The target was a DUF6573 family protein from Castellaniella.

Target sequence: MNTYEVGHGNRLSSRAQAIRDGRLIDITRQAGRVGFRVPVAITRAAWQDCVEWADTTASHETEDCRLHDLLRELNERAVLASELDPEGVALMRFYRVPAGAEHTVAEVTTLALHSGMDEHDMPIITISLAGEADYSAA

Starting minibinder sequence: SLSFLNKLSDKQYFRSILFLYAVMGAGEKREKLGITDEQAQKALDIAKKRGLPKVYELLKKKFREAGFKVKD

Structure prediction before any mutation:
Amino acid sequence: MNTYEVGHGNRLSSRAQAIRDGRLIDITRQAGRVGFRVPVAITRAAWQDCVEWADTTASHETEDCRLHDLLRELNERAVLASELDPEGVALMRFYRVPAGAEHTVAEVTTLALHSGMDEHDMPIITISLAGEADYSAA
Amino acid sequence: SLSFLNKLSDKQYFRSILFLYAVMGAGEKREKLGITDEQAQKALDIAKKRGLPKVYELLKKKFREAGFKVKD
Repeated sequence: MNTYEVGHGNRLSSRAQAIRDGRLIDITRQAGRVGFRVPVAITRAAWQDCVEWADTTASHETEDCRLHDLLRELNERAVLASELDPEGVALMRFYRVPAGAEHTVAEVTTLALHSGMDEHDMPIITISLAGEADYSAA
Repeated sequence: SLSFLNKLSDKQYFRSILFLYAVMGAGEKREKLGITDEQAQKALDIAKKRGLPKVYELLKKKFREAGFKVKD
């Protein structure tokens, strides 16, 4: 938990502040549609890499489909991940067409699914690029 | 595989079980989770020991719905 909190009863965890600041994007509704049972957020970097689409070709429907495909694949594969480490991080290779689409060939990136608890001791998931800071409570 | 669970600290064990719970769809049964009643019970015992009553009740309810035999 981050210590930037002020006042009794007004504490914000590092995760809650990251969501407020836009460094994490809350995608709980979309994740629930594919089987996640907990709140889910994605880092801005992972969103820009895997979901966001170039303005010249983009519609919100394209980003919705890209997010859906990401979440479906991660949910289906996370149970099978043989590399779940002791800190509750699953690393997964994910193929997508990168944003800025001068080409249509899918390219691999490595995503991390971080498990943890929020400021109310309820389980949550954060999706990031591999190597990003972990906003989940340990 | 889940065989690594036997080597984990209580904190690591609990996070691994939470992760499995978080990514399994609603209605999943104990057979798919690949853990035993004793392993599910251990996760509940750890939640209680760590003073996490909301998570304890959540996991207990879901384990029982999935067919695990766990104690109060």

All structures and binding effects described here were computed, and none was measured.

The first variant carried Y21E, replacing a tyrosine in the binder's second helix that lay against target Val38. The mutation was predicted to compromise affinity, and the starting design remained the parent. The variant could not be placed reliably on the target, but a charged carboxylate was probably a poor substitute for an aromatic ring beside valine.

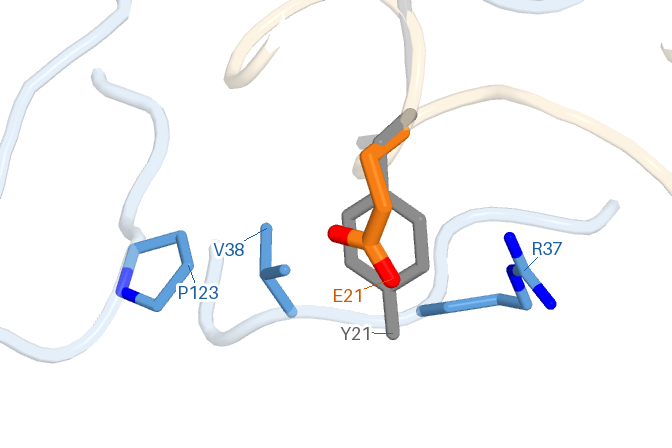
Y21E near target Arg37, Val38 and Pro123, with the old side chain in gray, the new one in orange and target residues in blue. Each close-up shows one of several predicted models, with close polar atoms joined by dashes; the text follows the consensus of the predictions, so the two can differ.

A22L+M24E changed two binder residues that hydrogen-bonded through their backbones to target Arg37; Ala22 also nestled against target Val38 and Ile125. This binder was a weaker predicted hit than the parent and was set aside. Its contacts were uncertain. Leucine may have crowded the alanine site, although its effect could not be separated from that of the added charge.

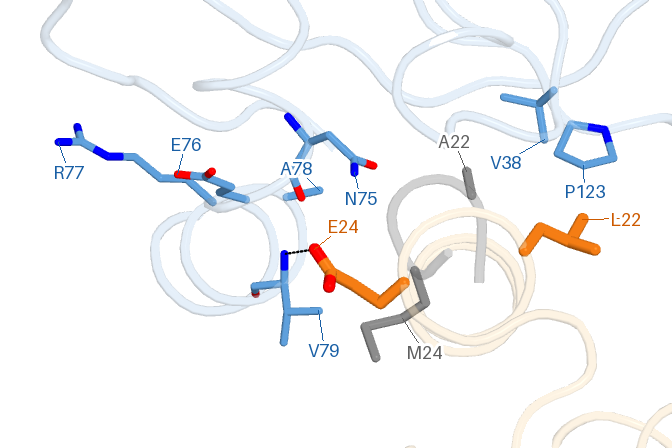
A22L+M24E, with target residues including Val38, Asn75, Val79 and Pro123.

K54L altered a lysine in the binder's fifth helix that rested on target Met122. The binder bearing it was expected to stick worse than the parent and was dropped. No dependable arrangement emerged. Lysine can lend its hydrocarbon stem to a methionine while keeping its charge in water, a combination that leucine may have failed to replace.

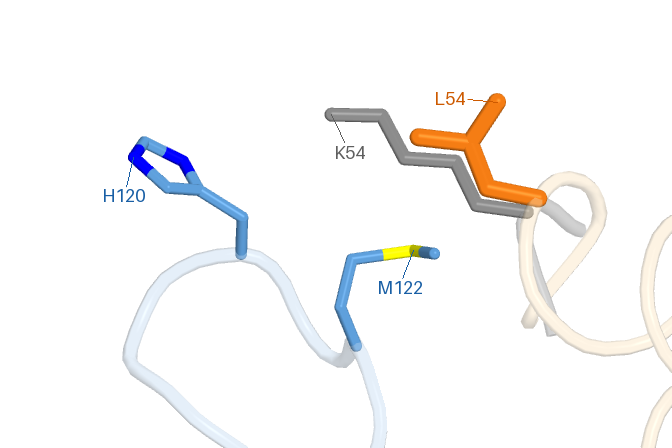
K54L beside target His120 and Met122.

Y21L returned to the binder tyrosine that touched target Val38, this time with a nonpolar replacement. In this binder, the mutation reduced predicted binding, so tyrosine stayed. The geometry was unresolved, but together with Y21E the result suggested that the ring's reach or flat face mattered beyond simple hydrophobicity.

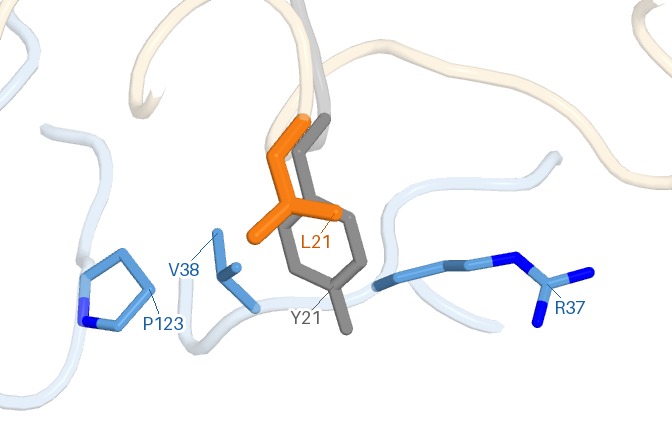
Y21L with target Arg37, Val38 and Pro123.

A22D+G25Y replaced the binder alanine next to target Arg37, Val38 and Ile125, along with a loop glycine that grazed target Gly35 and Arg37. With both introduced, predicted affinity fell, and neither was kept. The complex was poorly defined. Burying a carboxylate could have been costly, as could losing glycine's backbone freedom.

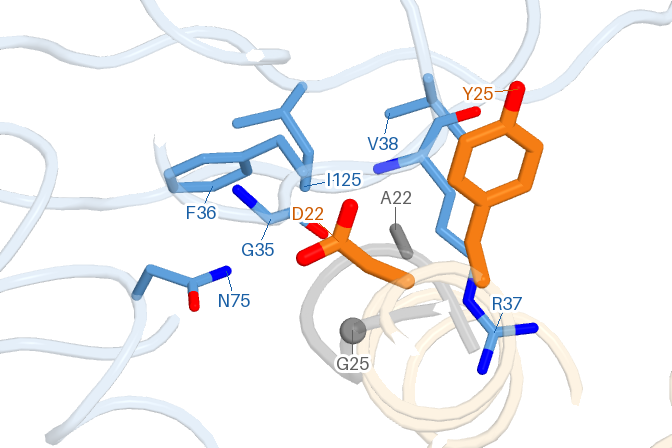
A22D+G25Y laid onto the parent's pose, with target residues including Gly35, Arg37, Val38 and Ile125.

F19D removed a binder ring surrounded by target Ala78, Leu84, Ala90, Leu113, Ser115 and Ile125. The mutation compromised computed affinity and was discarded. Although no credible binding mode was found, aspartate would presumably have left this largely nonpolar pocket underfilled while giving up favorable contact with water.

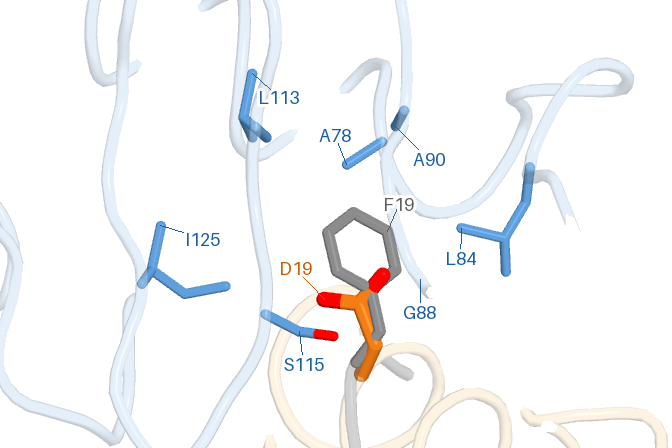
F19D superimposed on the parent's pose, among target Ala78, Leu84, Ala90, Leu113, Ser115 and Ile125.

R15H+Y21R altered the binder tyrosine on target Val38 and also binder Arg15, which hydrogen-bonded to the backbones of target Glu87 and Ser115 and formed a salt bridge with target Asp134. The variant was modelled as a weaker hit than the parent, which was retained. Its placement was uncertain. Histidine, shorter and mostly neutral, probably could not sustain arginine's polar network, but losing the tyrosine might alone have explained the result.

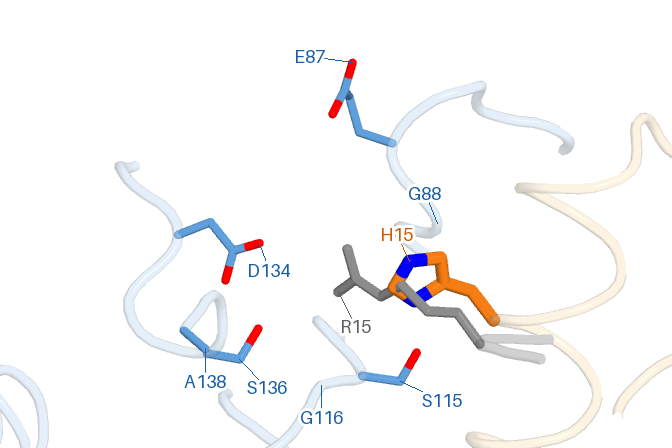
R15H, with target residues including Glu87, Ser115 and Asp134.

V23M+K54Q changed a binder valine lodged among target Phe36, Ala78 and Val79, and the binder lysine on target Met122. The binder bearing the pair was predicted to stick worse than the parent and went no further. Without a trustworthy structure, crowding by the longer methionine and loss of the lysine both remained plausible causes.

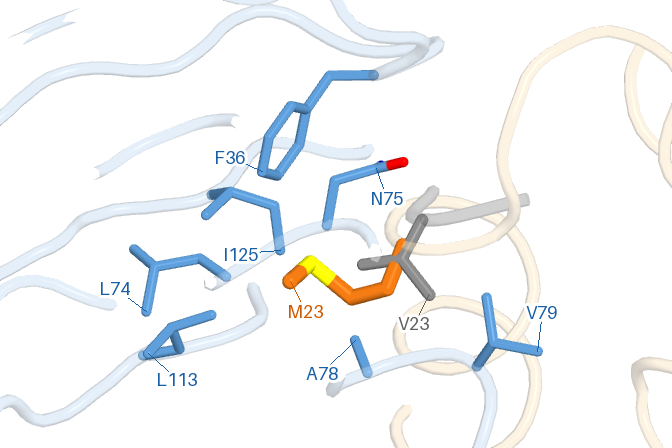
V23M, with target residues including Phe36, Asn75, Ala78 and Val79.

A22L+V23W enlarged adjacent binder residues, the first touching target Val38 and Ile125, the second target Phe36, Ala78 and Val79. Together the mutations reduced modelled binding and were rejected. New contacts could not be assigned, but this closely fitted face of the helix probably lacked room for so much bulk.

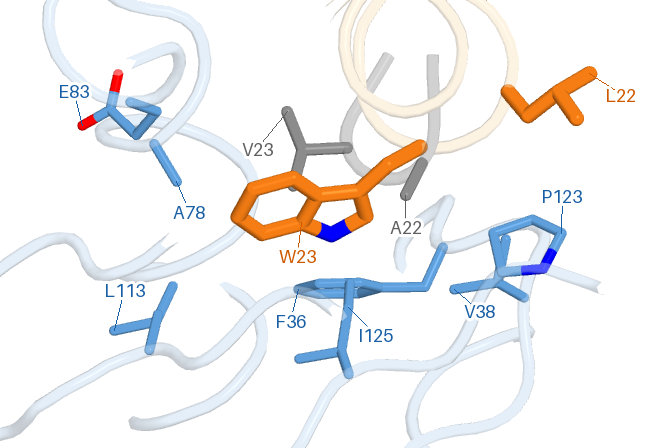
A22L+V23W, with target residues including Phe36, Val38, Ala78 and Ile125.

A22V+A26D put a branched side chain at the binder alanine facing target Val38 and Ile125, and an acid at another that only brushed target Arg37. With these introduced, computed affinity fell, leaving the parent in place. The model was too uncertain to show any salt bridge to that arginine. Every replacement of binder Ala22 had accompanied a decline, suggesting a tight size limit, though none was tested alone.

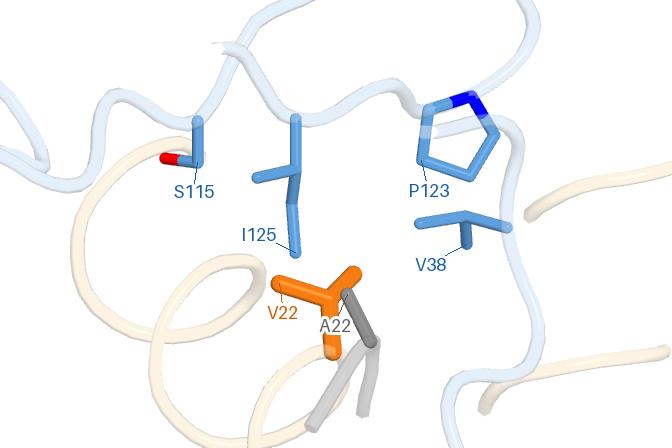
A22V near target Val38, Ser115, Pro123 and Ile125.

L18E+A26S replaced a binder leucine lying on target Met117 and Pro123, and the binder alanine at the edge of target Arg37. The mutations were predicted to compromise affinity and were not adopted. The variant found no convincing position. A charge facing two nonpolar residues seemed the likelier cause, although the serine could not be excluded.

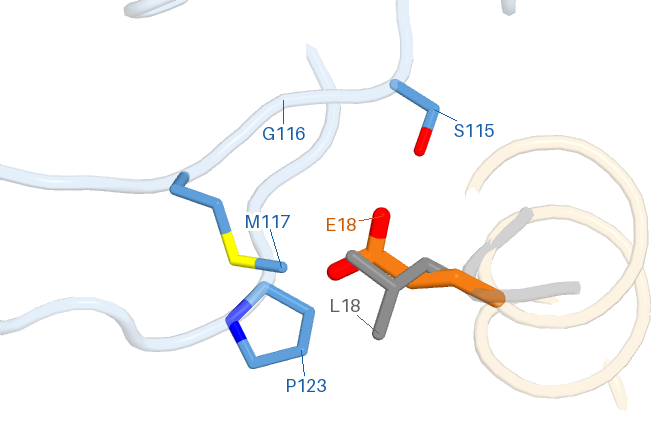
L18E with target Ser115, Gly116, Met117 and Pro123.

V55K changed a valine in the binder's fifth helix that made glancing contact with target Met117, Asp121 and Pro123. This binder was a weaker computed hit than the parent, so valine was kept. Its orientation was unclear. Any attraction to the target's aspartate was perhaps outweighed by the difficulty of fitting a long, charged side chain there.

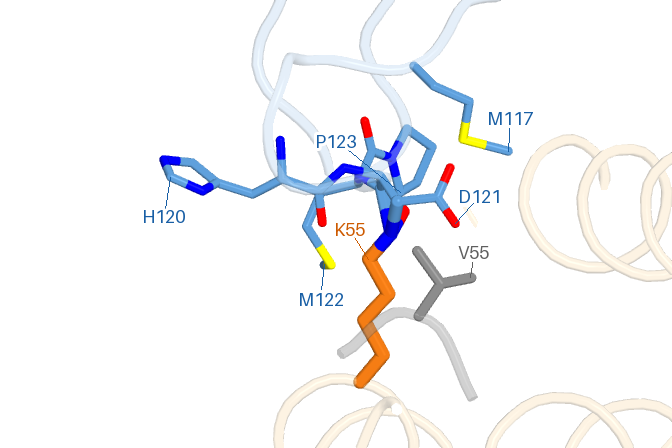
V55K, with target residues including Met117, Asp121 and Pro123.

M24K replaced the binder methionine whose backbone hydrogen-bonded to target Arg37. The binder bearing it was expected to stick about as well as the parent, which it did not displace. Lys24 lacked that bond and only skimmed target Gly35, while binder Leu18 lost contact with target Met117. Apparently neither interaction was decisive in this setting.

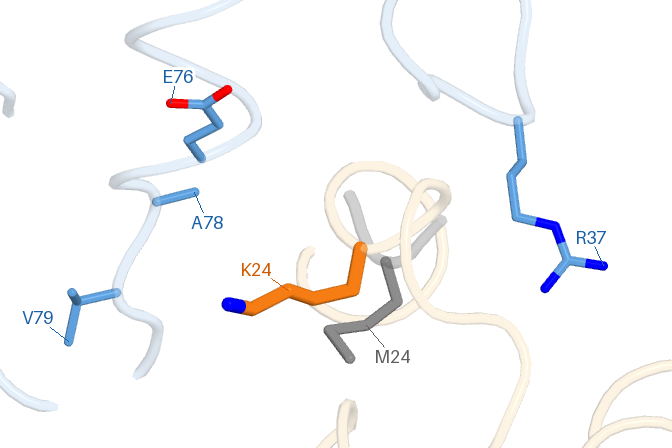
M24K with target Arg37, Glu76, Ala78 and Val79.

F4I exchanged a phenylalanine in the binder's first helix that leaned on target Leu84. In this binder, the mutation did not appreciably alter predicted binding and was not carried forward. Ile4 made no lasting contact with the target, while binder Lys62 gained one with target Arg37. The ring's contribution was probably small or readily offset.

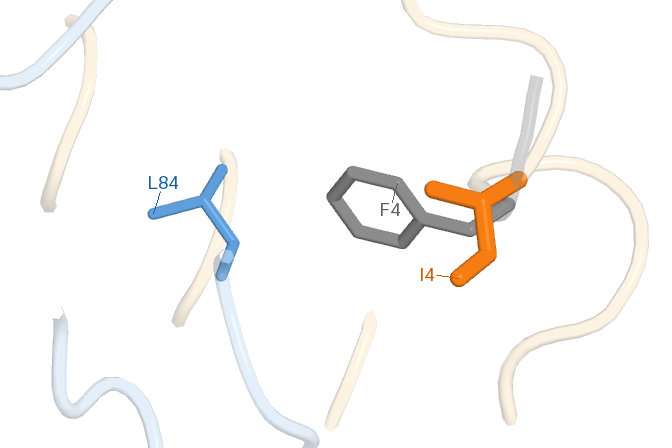
F4I and target Leu84.

L33F enlarged a leucine in the binder's third helix that had no consistent contact with the target. With it introduced, predicted affinity rose sharply, and this variant became the parent. Phe33 likewise made no persistent contact, and the only gain was between binder Leu18 and target Gly116, which hardly explained so large an effect. The ring may have improved the binder's internal packing and steadied its binding helix.

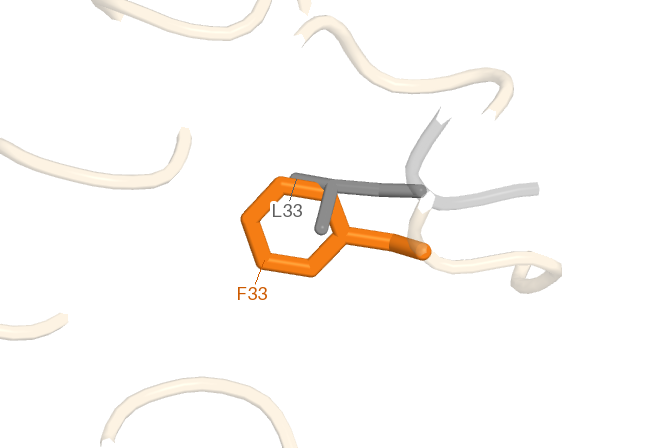
L33F, with no target residue near enough to be drawn.

M24I was made in the new parent, where binder Met24 lay against target Val79. The mutation compromised modelled affinity, and the parent was unchanged. Ile24 still touched that valine, but binder Arg15 and Leu18 lost their packing against target Ser115 and Gly116, respectively, and binder Arg50 lost a hydrogen bond to the backbone of target Ala138. In this background, the branched side chain may have shifted how the binder sat.

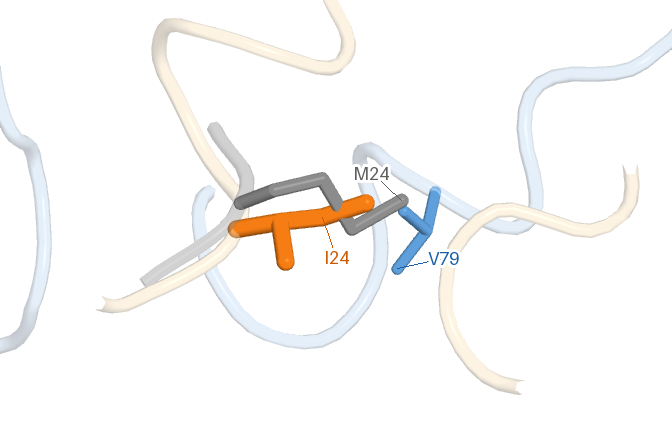
M24I beside target Val79.

F19Y added a hydroxyl to the binder ring enclosed by target Ala78, Leu84, Ala90, Leu113 and Ser115. The variant was predicted to be a hit comparable to the parent, and phenylalanine stayed. Tyr19 kept most of the packing and hydrogen-bonded to the backbone of target Ala78, but no longer touched target Leu84. The new bond perhaps just repaid that loss and the cost of removing the hydroxyl from water.

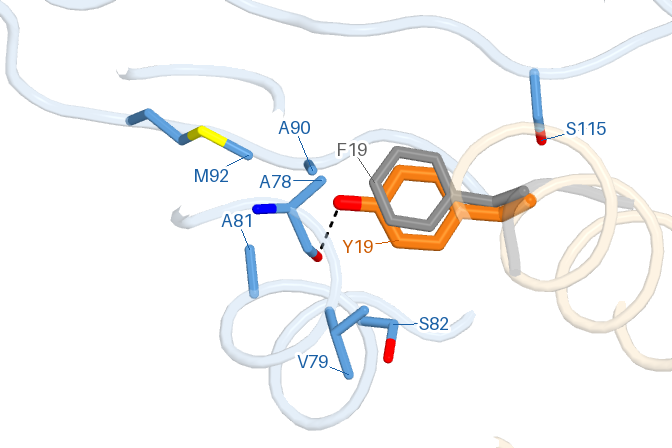
F19Y, with target residues including Ala78, Ala90 and Ser115.

M24I+K29V combined the earlier mutation beside target Val79 with replacement of a lysine in the binder's third helix that had no stable target contact. The binder bearing both was predicted to stick far better than the parent and succeeded it. Ile24 remained on target Val79, and Val29 formed no regular contact. Binder Val23 gained packing against target Asn75, and binder Phe33 reached target Val79. Meanwhile, binder Phe14 parted from target Met117, and binder Arg15 lost its contact with target Gly88 and a hydrogen bond to target Ser115. Because M24I alone had been unfavorable, K29V evidently made the difference, possibly by repositioning the third helix. Whether it would have helped without Ile24 was not tested.

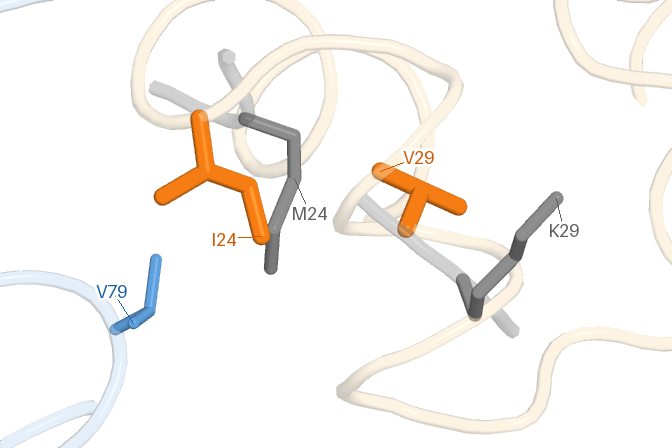
M24I+K29V with target Val79.

The best design overall carried M24I+K29V+L33F. It had a confidently modelled interface and was predicted to bind far better than the starting design.

Final sequence: SLSFLNKLSDKQYFRSILFLYAVIGAGEVREKFGITDEQAQKALDIAKKRGLPKVYELLKKKFREAGFKVKD

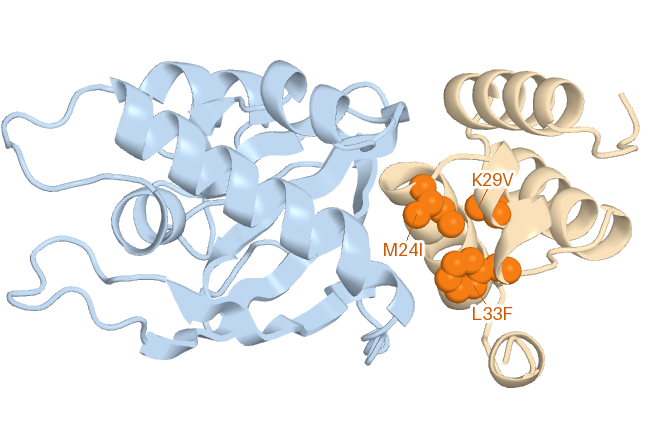
The whole final complex, with the target in pale blue, the binder in pale orange and the side chains changed by M24I+K29V+L33F as orange spheres.

The predictions favored a binder whose second helix presented a closely fitted, mostly nonpolar face. At its center, binder position 19 called for an aromatic ring, phenylalanine or tyrosine, against target Ala78, Ala90, Leu113 and Ser115. Binder Tyr21 suited target Val38, and a small Ala22 appeared to permit the backbone hydrogen bond with target Arg37. Binder Leu18 covered target Pro123, while the compact Val23 fitted among target Phe36, Asn75, Ala78 and Val79. Binder Arg15 supplied a polar anchor, ending with a salt bridge and a hydrogen bond to target Glu87. Binder Leu52, Lys54, Val55 and Leu58 formed a second patch over target Met117, Asp121, Met122 and Pro123.

The predictions disfavored aspartate at binder position 19, glutamate or leucine at 21, leucine at 54 and lysine at 55. Histidine at 15, an acid at 18 and extra bulk at 22 or 23 also looked unfavorable, though these were seen only in paired mutations. The large predicted gains came with the central contact residues left intact and hydrophobic side chains placed in the binder's third helix: first Phe33, then Val29 in company with Ile24.